Swaps in a minibinder against a DUF1617 family protein

The target was a DUF1617 family protein from Bacilli.

Target sequence: MLKIKNEDLVDMINFLKEFELPPKISRIRTKLCKLIQVKVDELYHDEVELLGRYGKKDEDGNLVQHDGNFSLIPETAMEYHKEKADLLNEDTFINTTELQDKLLFLIAGFEESTVALAGKEAEMLDLLLEQLETEVG

Starting binder sequence: GVKLRVEQLLGGTNKYTAIATSENVTVLIEIDKNTATLYIISKDGEVEEYTFEADSSNAIFEESMDIIYYYKDILEALQ

Predicted starting complex, target first:
């Protein structure tokens, strides 16, 4: 399994989607993105569950939001932050059994790339390669 | 009176906005990880900006909430 912190899931899937790879390697990357997307969706549902306890609600009991930004009850916003921070610091595990035979090709695709990376993209690649190498090793 | 909001962007982010709004002044704090930026915005277009940081996201959030409530009280007293 790949071990990825919840706080890295969105940056990781965005990195993977945008990284240039040859067609055969790109198909492997696309399958990995689908597995990660399941966990991104689970994280989103967990965040909404927290908002059910800490979010400001209108007269109909619906969460108050503006352009995707949810309002918090100010008096308990610190408690929300602490629980959100704990959630984001948790590890999630990506089951790669269906890709196991292909992970070495994916690693090779990244290592053979001539794309220069910096910042968040370089950070995400380092995290991903460490997990992939551990999984195949 | 003075209206207070705290907002969170969904999607695995650690970013918040705390806002205290009076008739003539808006005080806004943007919180991003261990850094926050305080804006004091007058109705007539004057903007003051102050950036600060802390050792942890919990510390910056706590300091930001202390600051926004402090300004809420000041703005209410000026009504």
């Amino acid at each position: 399994m790949l071990k990825i912190k919840n706080e890295d899931l969105v940056d990781m899937i965005n990195f993977l989607k945008e990284f240039e790879l040859p067609p055969k390697i790109s198909r492997i990357r696309t399958k990995l993105c689908k597995l990660i997307q399941v966990k991104v969706d689970e994280l989103y549902h967990d965040e909404v569950e927290l908002l059910g306890r800490y979010g400001k609600k209108d007269e109909d009991g619906n969460l108050v939001q503006h352009d995707g930004n949810f309002s918090l009850i100010p008096e308990t916003a610190m408690e929300y932050h602490k629980e959100k921070a704990d959630l984001l610091n948790e590890d999630t595990f990506i089951n790669t059994t269906e890709l196991q035979d292909k992970l070495l090709f994916l690693i090779a695709g990244f290592e053979e790339s001539t794309v220069a990376l910096a910042g968040k993209e370089a950070e995400m690649l380092d995290l991903l390669l460490e997990q992939l190498e551990t999984e195949v090793g | 009176g003075v209206k207070l909001r705290v907002e969170q962007l969904l999607g695995g982010t650690n970013k918040y906005t705390a806002i205290a709004t009076s008739e003539n002044v808006t005080v806004l704090i943007e919180i991003d990880k261990n850094t926050a930026t305080l804006y004091i915005i007058s109705k007539d277009g004057e903007v003051e900006e102050y950036t600060f940081e802390a050792d942890s996201s919990n510390a910056i959030f706590e300091e930001s909430m202390d600051i926004i409530y402090y300004y809420k009280d000041i703005l209410e007293a000026l009504q």

All structures and outcomes reported here were computed predictions, and none was measured in an experiment.

1. The first round combined S57G and F61Y in the binder's helix. Ser57 had made a backbone hydrogen bond to target His81, and Phe61 had rested against target Ala77, Met78 and His81. The variant scored far below the starting sequence and was dropped. No reliable bound arrangement emerged. Glycine may have loosened the helix, or the tyrosine hydroxyl may have suited a largely nonpolar patch poorly.

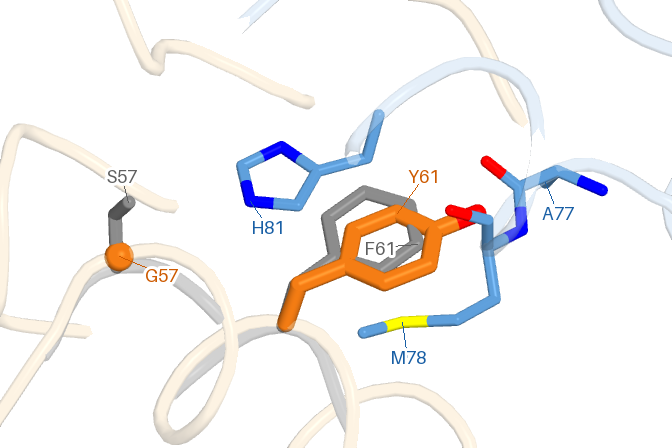
F61Y and S57G overlaid on the parent's pose, with old side chains gray, new ones orange, and target Ala77, Met78 and His81 blue. These views use one predicted model apiece and draw its polar contacts as dashes; the text follows the consensus of the predictions, so the two can differ.

2. E7R changed a residue of the binder's first strand that lay against target Asn69, while F61N removed the ring beside target Ala77, Met78 and His81. The pair was predicted to weaken binding greatly. The binder could not be placed with confidence. Losing the large hydrophobic ring was a plausible cause, though neither swap was tested alone.

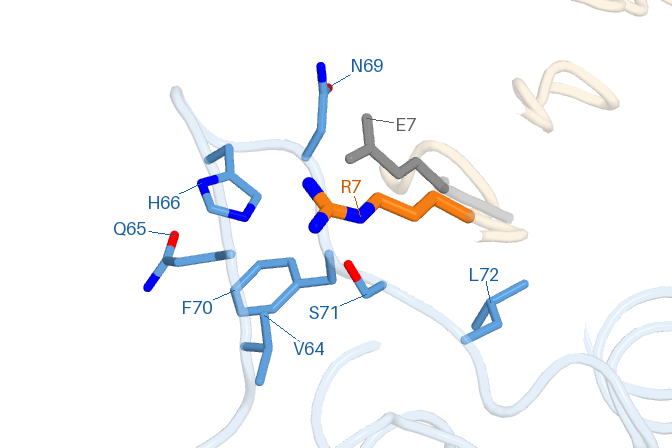
E7R overlaid on the parent's pose, near target His66, Asn69, Phe70 and Ser71.

3. L4S and N14E altered binder Leu4, a first-strand residue that grazed target Lys56 and Pro74, and Asn14, a loop residue just within reach of target His81 and Leu88. This variant was predicted to bind far worse than the parent sequence. Its position on the target was uncertain, and such faint original contacts did not explain so large a loss.

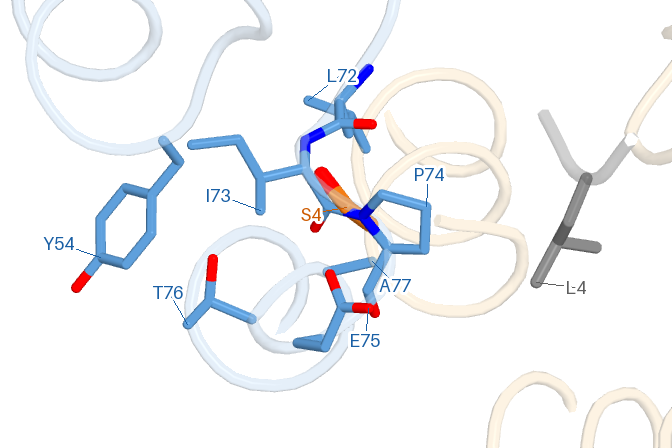
L4S overlaid on the parent's pose, near target Leu72, Pro74, Glu75 and Ala77.

4. S57Y enlarged the binder helix residue whose backbone hydrogen-bonded to target His81. The swap scored below the parent sequence. Tyr57 kept the backbone bond and added a hydrogen bond to target Glu7, so the contacts alone did not account for the decline. A bulky ring may have been awkward so close to the target helix.

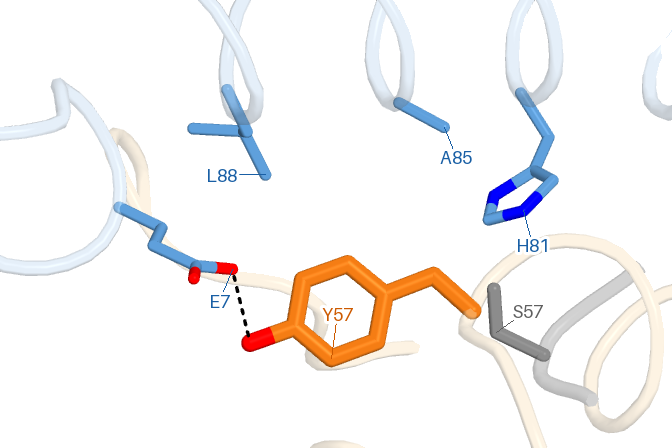
S57Y with target Glu7, His81, Ala85 and Leu88.

5. F61H exchanged the binder's phenyl ring, which met target Ala77, Met78 and His81, for an imidazole. Predicted binding was much weaker, and no dependable complex was obtained. Histidine is aromatic but smaller and more polar than phenylalanine, which suggested that this patch needed a hydrophobic partner as well as a flat one.

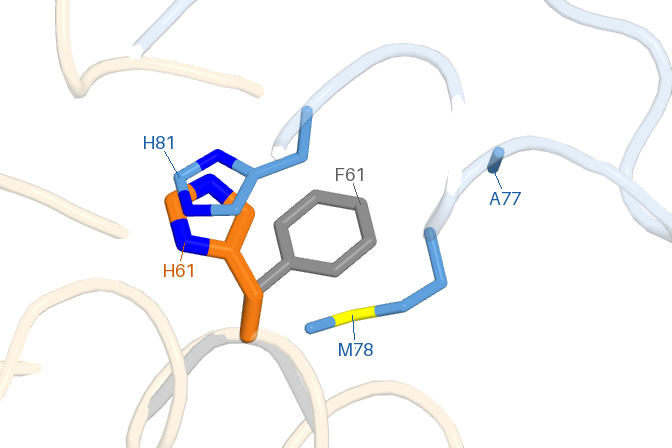
F61H overlaid on the parent's pose, beside target Ala77, Met78 and His81.

6. E7L and S57D replaced binder Glu7, which leaned on target Asn69, and Ser57, with its backbone bond to target His81. Together they scored far below the parent sequence. The pose was too uncertain for contacts to be read. A charge at position 57 may have been costly to shield from water, but a contribution from Leu7 could not be excluded.

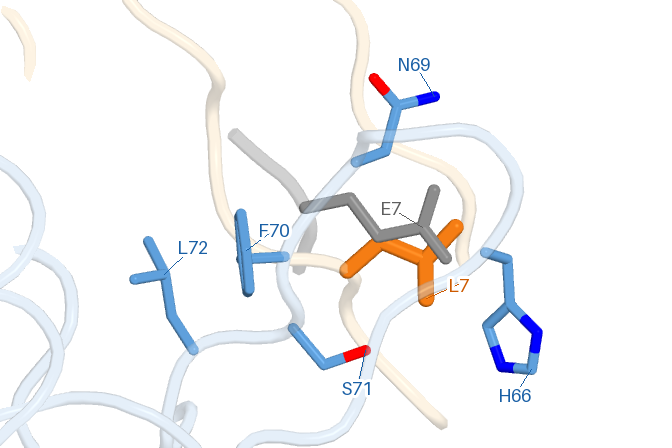
E7L overlaid on the parent's pose, near target His66, Asn69, Phe70 and Ser71.

7. This round paired G12Y with N58L. In the binder's loop, the Gly12 backbone had hydrogen-bonded to target Glu47; in its helix, Asn58 had touched target Met78 and hydrogen-bonded to His81. The variant was predicted to bind worse. Tyr12 held no lasting contact, while Leu58 lay against target Met78, His81 and Lys82. The added packing apparently did not repay the lost hydrogen bonds, although either swap could have been responsible.

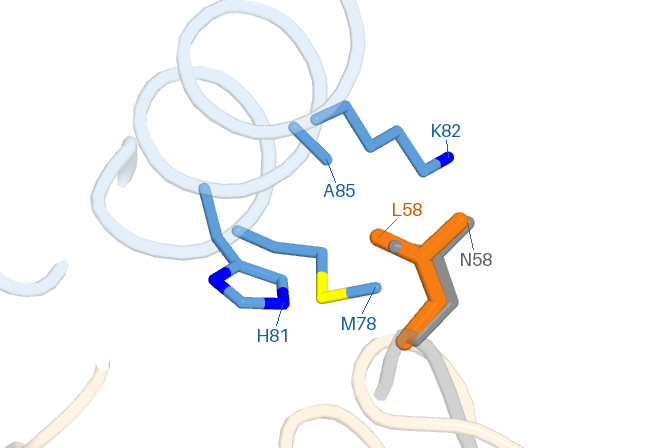
N58L with target Met78, His81, Lys82 and Ala85.

8. L4E put an acid in place of binder Leu4, which only brushed target Lys56 and Pro74. The swap was predicted to weaken binding sharply, and it left no trustworthy pose. The sparse contacts offered no explanation. Since the serine variant in round 3 had also fared badly, Leu4 may have supported the binder's own fold.

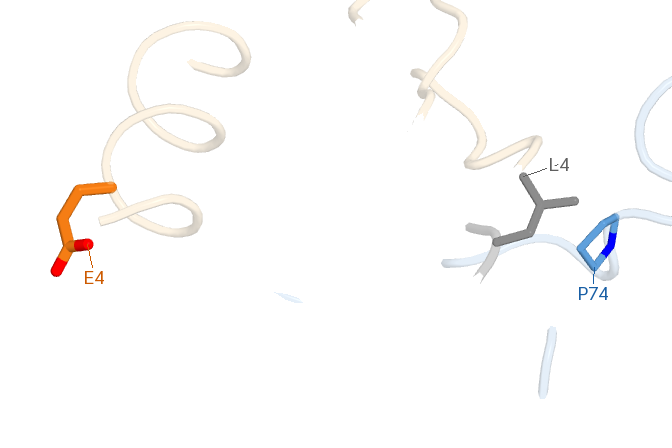
L4E overlaid on the parent's pose, beside target Pro74.

9. N14L replaced the binder's loop asparagine, which had marginal contact with target His81 and Leu88. It scored above the starting design and became the parent sequence. Leu14 nestled against target His81, Lys84, Ala85 and Leu88, and elsewhere binder Lys33 gained a salt bridge to target Glu7. Leucine probably covered the nonpolar parts of this helix face better than an amide could.

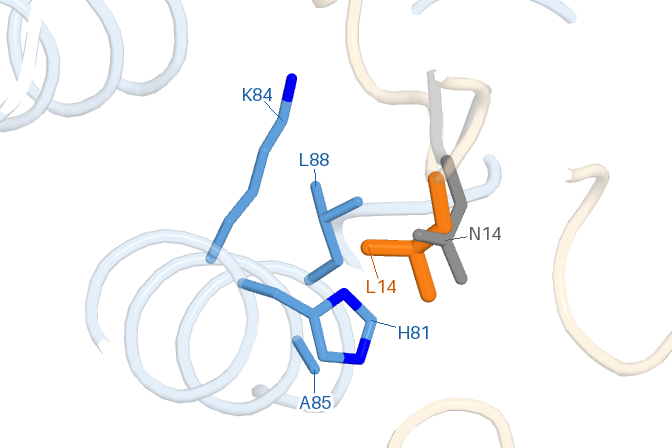
N14L with target His81, Lys84, Ala85 and Leu88.

10. E7Q and L10Y were made together. In the new parent sequence, binder Glu7 hydrogen-bonded to target His66 and touched Asn69, while the binder's loop residue Leu10 only skimmed target Lys84. Predicted binding was about the same, and neither swap was kept. Gln7 hydrogen-bonded to the backbone of target Asn69 and lay along Asn69, Phe70 and Ser71; Tyr10 still scarcely reached Lys84. The new contacts seemed to be worth about as much as the old.

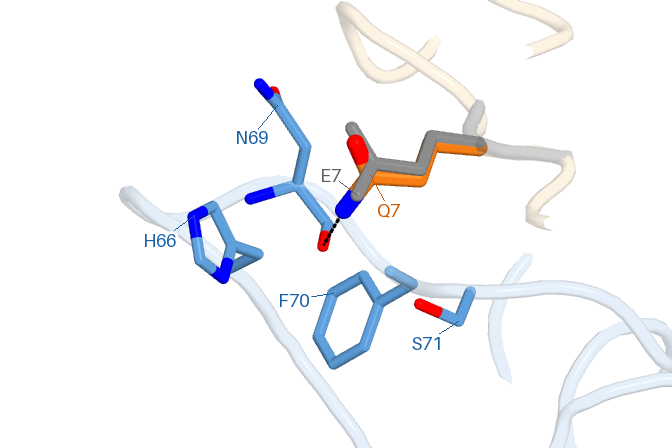
E7Q with target His66, Asn69, Phe70 and Ser71.

11. I74L changed a binder helix residue that had no persistent contact with the target. The variant scored roughly level with the parent sequence and was set aside. Leu74 made no persistent contact either, so this conservative swap probably left the interface undisturbed.

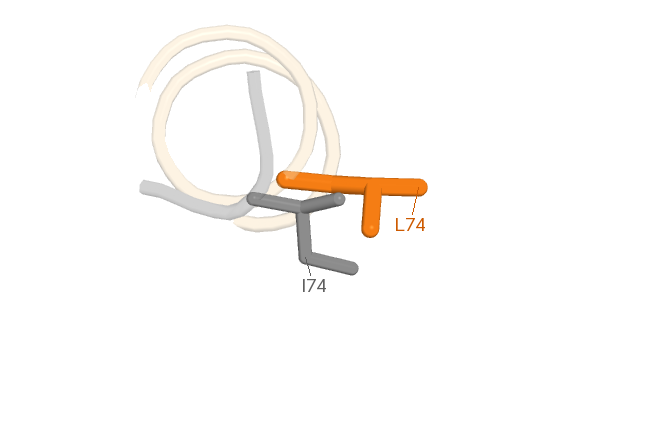
I74L, with no target residue near enough to be drawn.

12. Q8D and Y16W altered the binder's first and second strands. Gln8 had paired its backbone with target Phe70 and touched Tyr80 and Lys84; Tyr16 had sat against target Leu72, Tyr80 and His81, hydrogen-bonding to the histidine. The combination was predicted to weaken binding. Asp8 kept the pairing and added a hydrogen bond to target Tyr80 and a salt bridge to Lys84. Trp16 extended its packing to Lys84 but lost the His81 bond. Binder Val6 also parted from target Pro74, and binder Leu14 from His81. The larger ring may have displaced its neighbours, or a charge may have suited position 8 poorly.

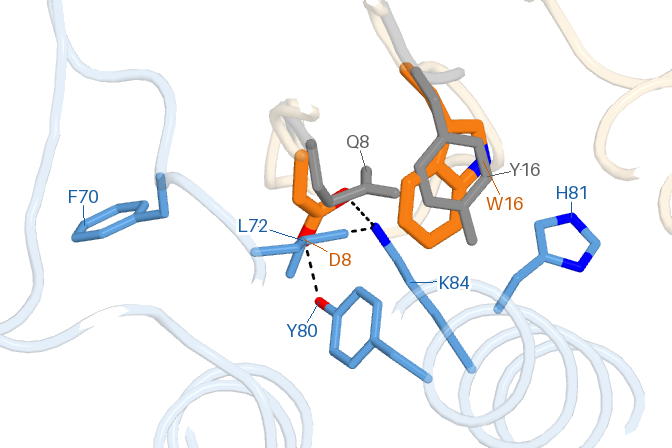
Q8D and Y16W with target Phe70, Leu72, Tyr80, His81 and Lys84.

13. E7Y replaced the binder glutamate that hydrogen-bonded to target His66 and touched Asn69. It made little difference to predicted binding and was not retained. Tyr7 rested on target His66 and Ser71, where ring packing plausibly compensated for the missing hydrogen bond.

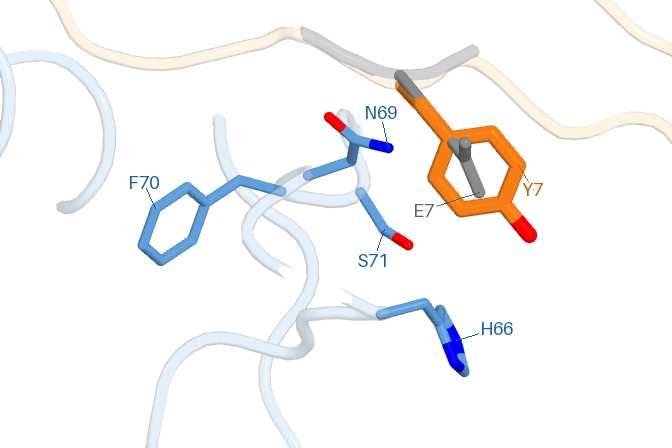
E7Y with target His66, Asn69, Phe70 and Ser71.

14. E7D and L9A shortened side chains on the binder's first strand. Both old residues had touched target Asn69, and binder Glu7 had also hydrogen-bonded to target His66. The variant was predicted to bind better, so both swaps joined N14L in the parent sequence. Asp7 hydrogen-bonded to target Ser71, and the Ala9 backbone to target Lys84. Binder Leu10 gained packing against target Tyr44 and Glu47, while binder Val6 lost its packing against target Leu72 and Pro74. Shorter side chains may have let the strand and loop settle differently, but their separate contributions were unknown.

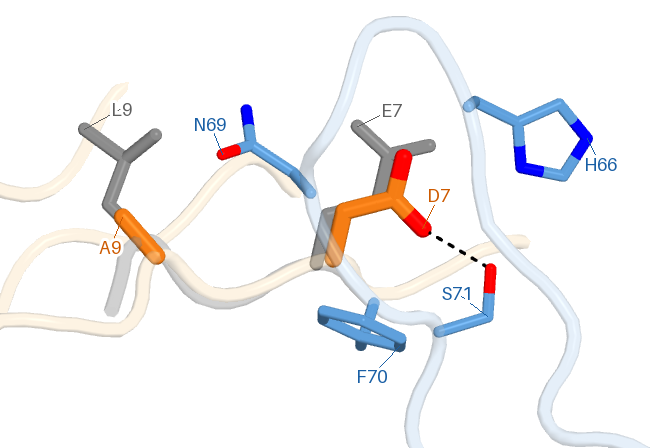
E7D and L9A with target His66, Asn69, Phe70 and Ser71.

15. S57E and N58F changed neighbours in the binder's helix. Ser57 now hydrogen-bonded to target His81 through both backbone and side chain, while Asn58 bonded to the same histidine and touched target Met78. The pair scored below the parent sequence. Glu57 kept only the backbone bond, Phe58 lay against target His81, Lys82 and Ala85, and binder Glu62 gained contact with Met78. Losing side-chain hydrogen bonds to His81 probably outweighed the new packing.

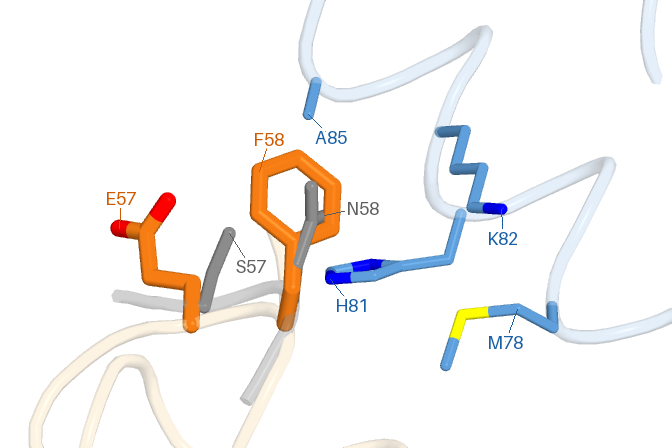
N58F and S57E with target Met78, His81, Lys82 and Ala85.

16. T17I was combined with S57E. Binder Thr17, on the second strand, had no stable target contact, whereas Ser57 held target His81 by backbone and hydroxyl. The prediction was for weaker binding. Ile17 only grazed target Asn69, and Glu57 again kept just the backbone bond. Target Met78 lost contact with binder Asn58 and gained it with binder Glu62. The repeated decline pointed toward the loss of serine, although S57E was never isolated.

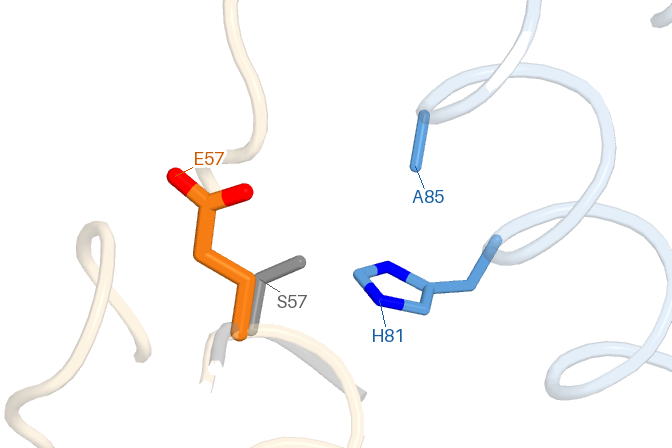
S57E with target His81 and Ala85.

17. Q8V and L78Q came next. Binder Gln8 paired its backbone with target Phe70, touched Leu72 and Tyr80, and hydrogen-bonded to Tyr80 and Lys84; Leu78, in the binder's helix, had no sustained target contact. The swaps were predicted to strengthen binding, and both were carried forward. Val8 kept the pairing and packing without the side-chain hydrogen bonds, Gln78 remained out of steady contact, and binder Glu62 gained contact with target Met78. Valine favors strands and may have suited its hydrophobic neighbours, but Gln78 could also have helped indirectly.

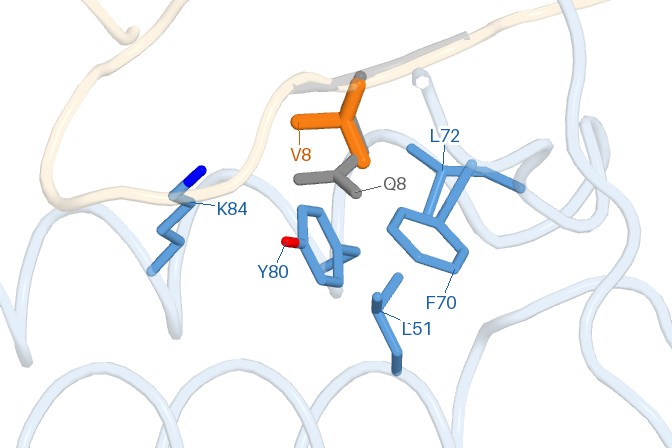
Q8V with target Leu51, Phe70, Leu72, Tyr80 and Lys84.

18. F61R introduced arginine where the binder's phenylalanine met target Ala77, Met78 and His81. It scored far below the parent sequence and was discarded. Arg61 still touched Met78 and His81 but lost Ala77. Binder Leu14 lost its packing against target His81, as did binder Tyr16 against target Leu72 and Tyr80. Binder Val6 gained target Leu72 and Ala77, and binder Met65 gained target Met78. A flexible, charged side chain on this nonpolar patch appeared to unsettle the wider interface.

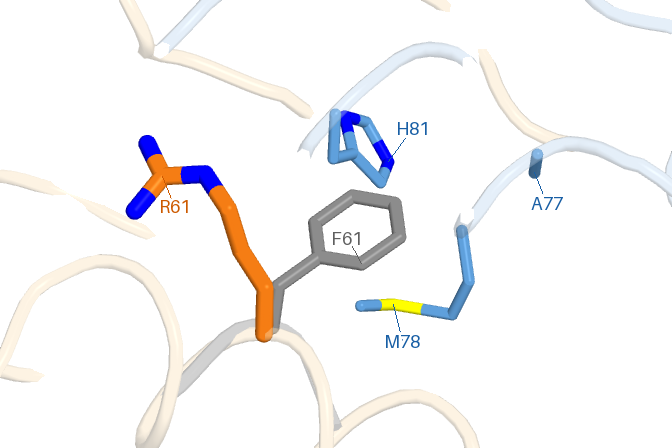
F61R with target Ala77, Met78 and His81.

The best design came from round 17 and carried E7D, Q8V, L9A, N14L and L78Q. It scored far above the starting sequence, and its interface was predicted with confidence.

Final binder sequence: GVKLRVDVALGGTLKYTAIATSENVTVLIEIDKNTATLYIISKDGEVEEYTFEADSSNAIFEESMDIIYYYKDILEAQQ

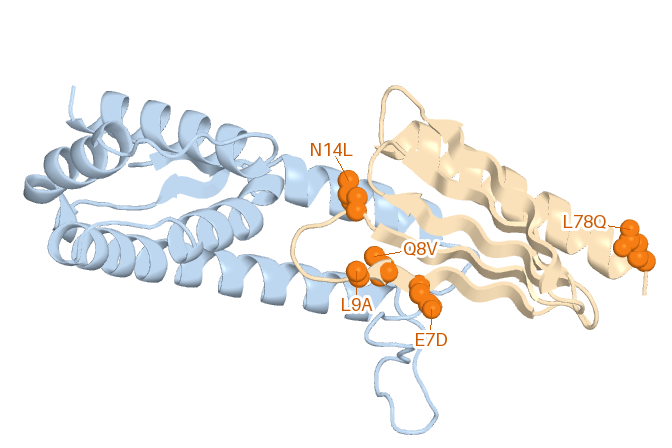
The whole final complex, with the target pale blue, the binder pale orange and side chains that differ from the start as orange spheres.

Overall, the predictions favored a binder strand paired with the target's loop, through backbone hydrogen bonds from Val6 to target Leu72 and from Val8 to target Phe70. Compact side chains at binder positions 7 to 9 did well, although each arrived with another swap, and position 7 also tolerated glutamine and tyrosine. In the adjoining binder loop, Leu10 covered target Tyr44, Glu47, Leu51 and Phe70, the Gly11 and Gly12 backbones bonded to target Glu47, and the Thr13 backbone bonded to target Lys84. The only gain traced to a single swap came from hydrophobic Leu14, against target His81, Lys84, Ala85 and Leu88.

Around target His81, the predictions favored hydrogen bonds from binder Tyr16, Ser57 and Asn58, with a small, neutral side chain at 57. They also favored phenylalanine at binder position 61, over target Ala77 and Met78, and leucine at 4, perhaps for the fold's sake. The clearest things to avoid were polar or charged replacements at 61, an acid at 4 and a bulky ring at 57. Paired swaps also cautioned against acids at 57, replacing Gly12, and trading hydrogen bonds to target His81 for extra packing.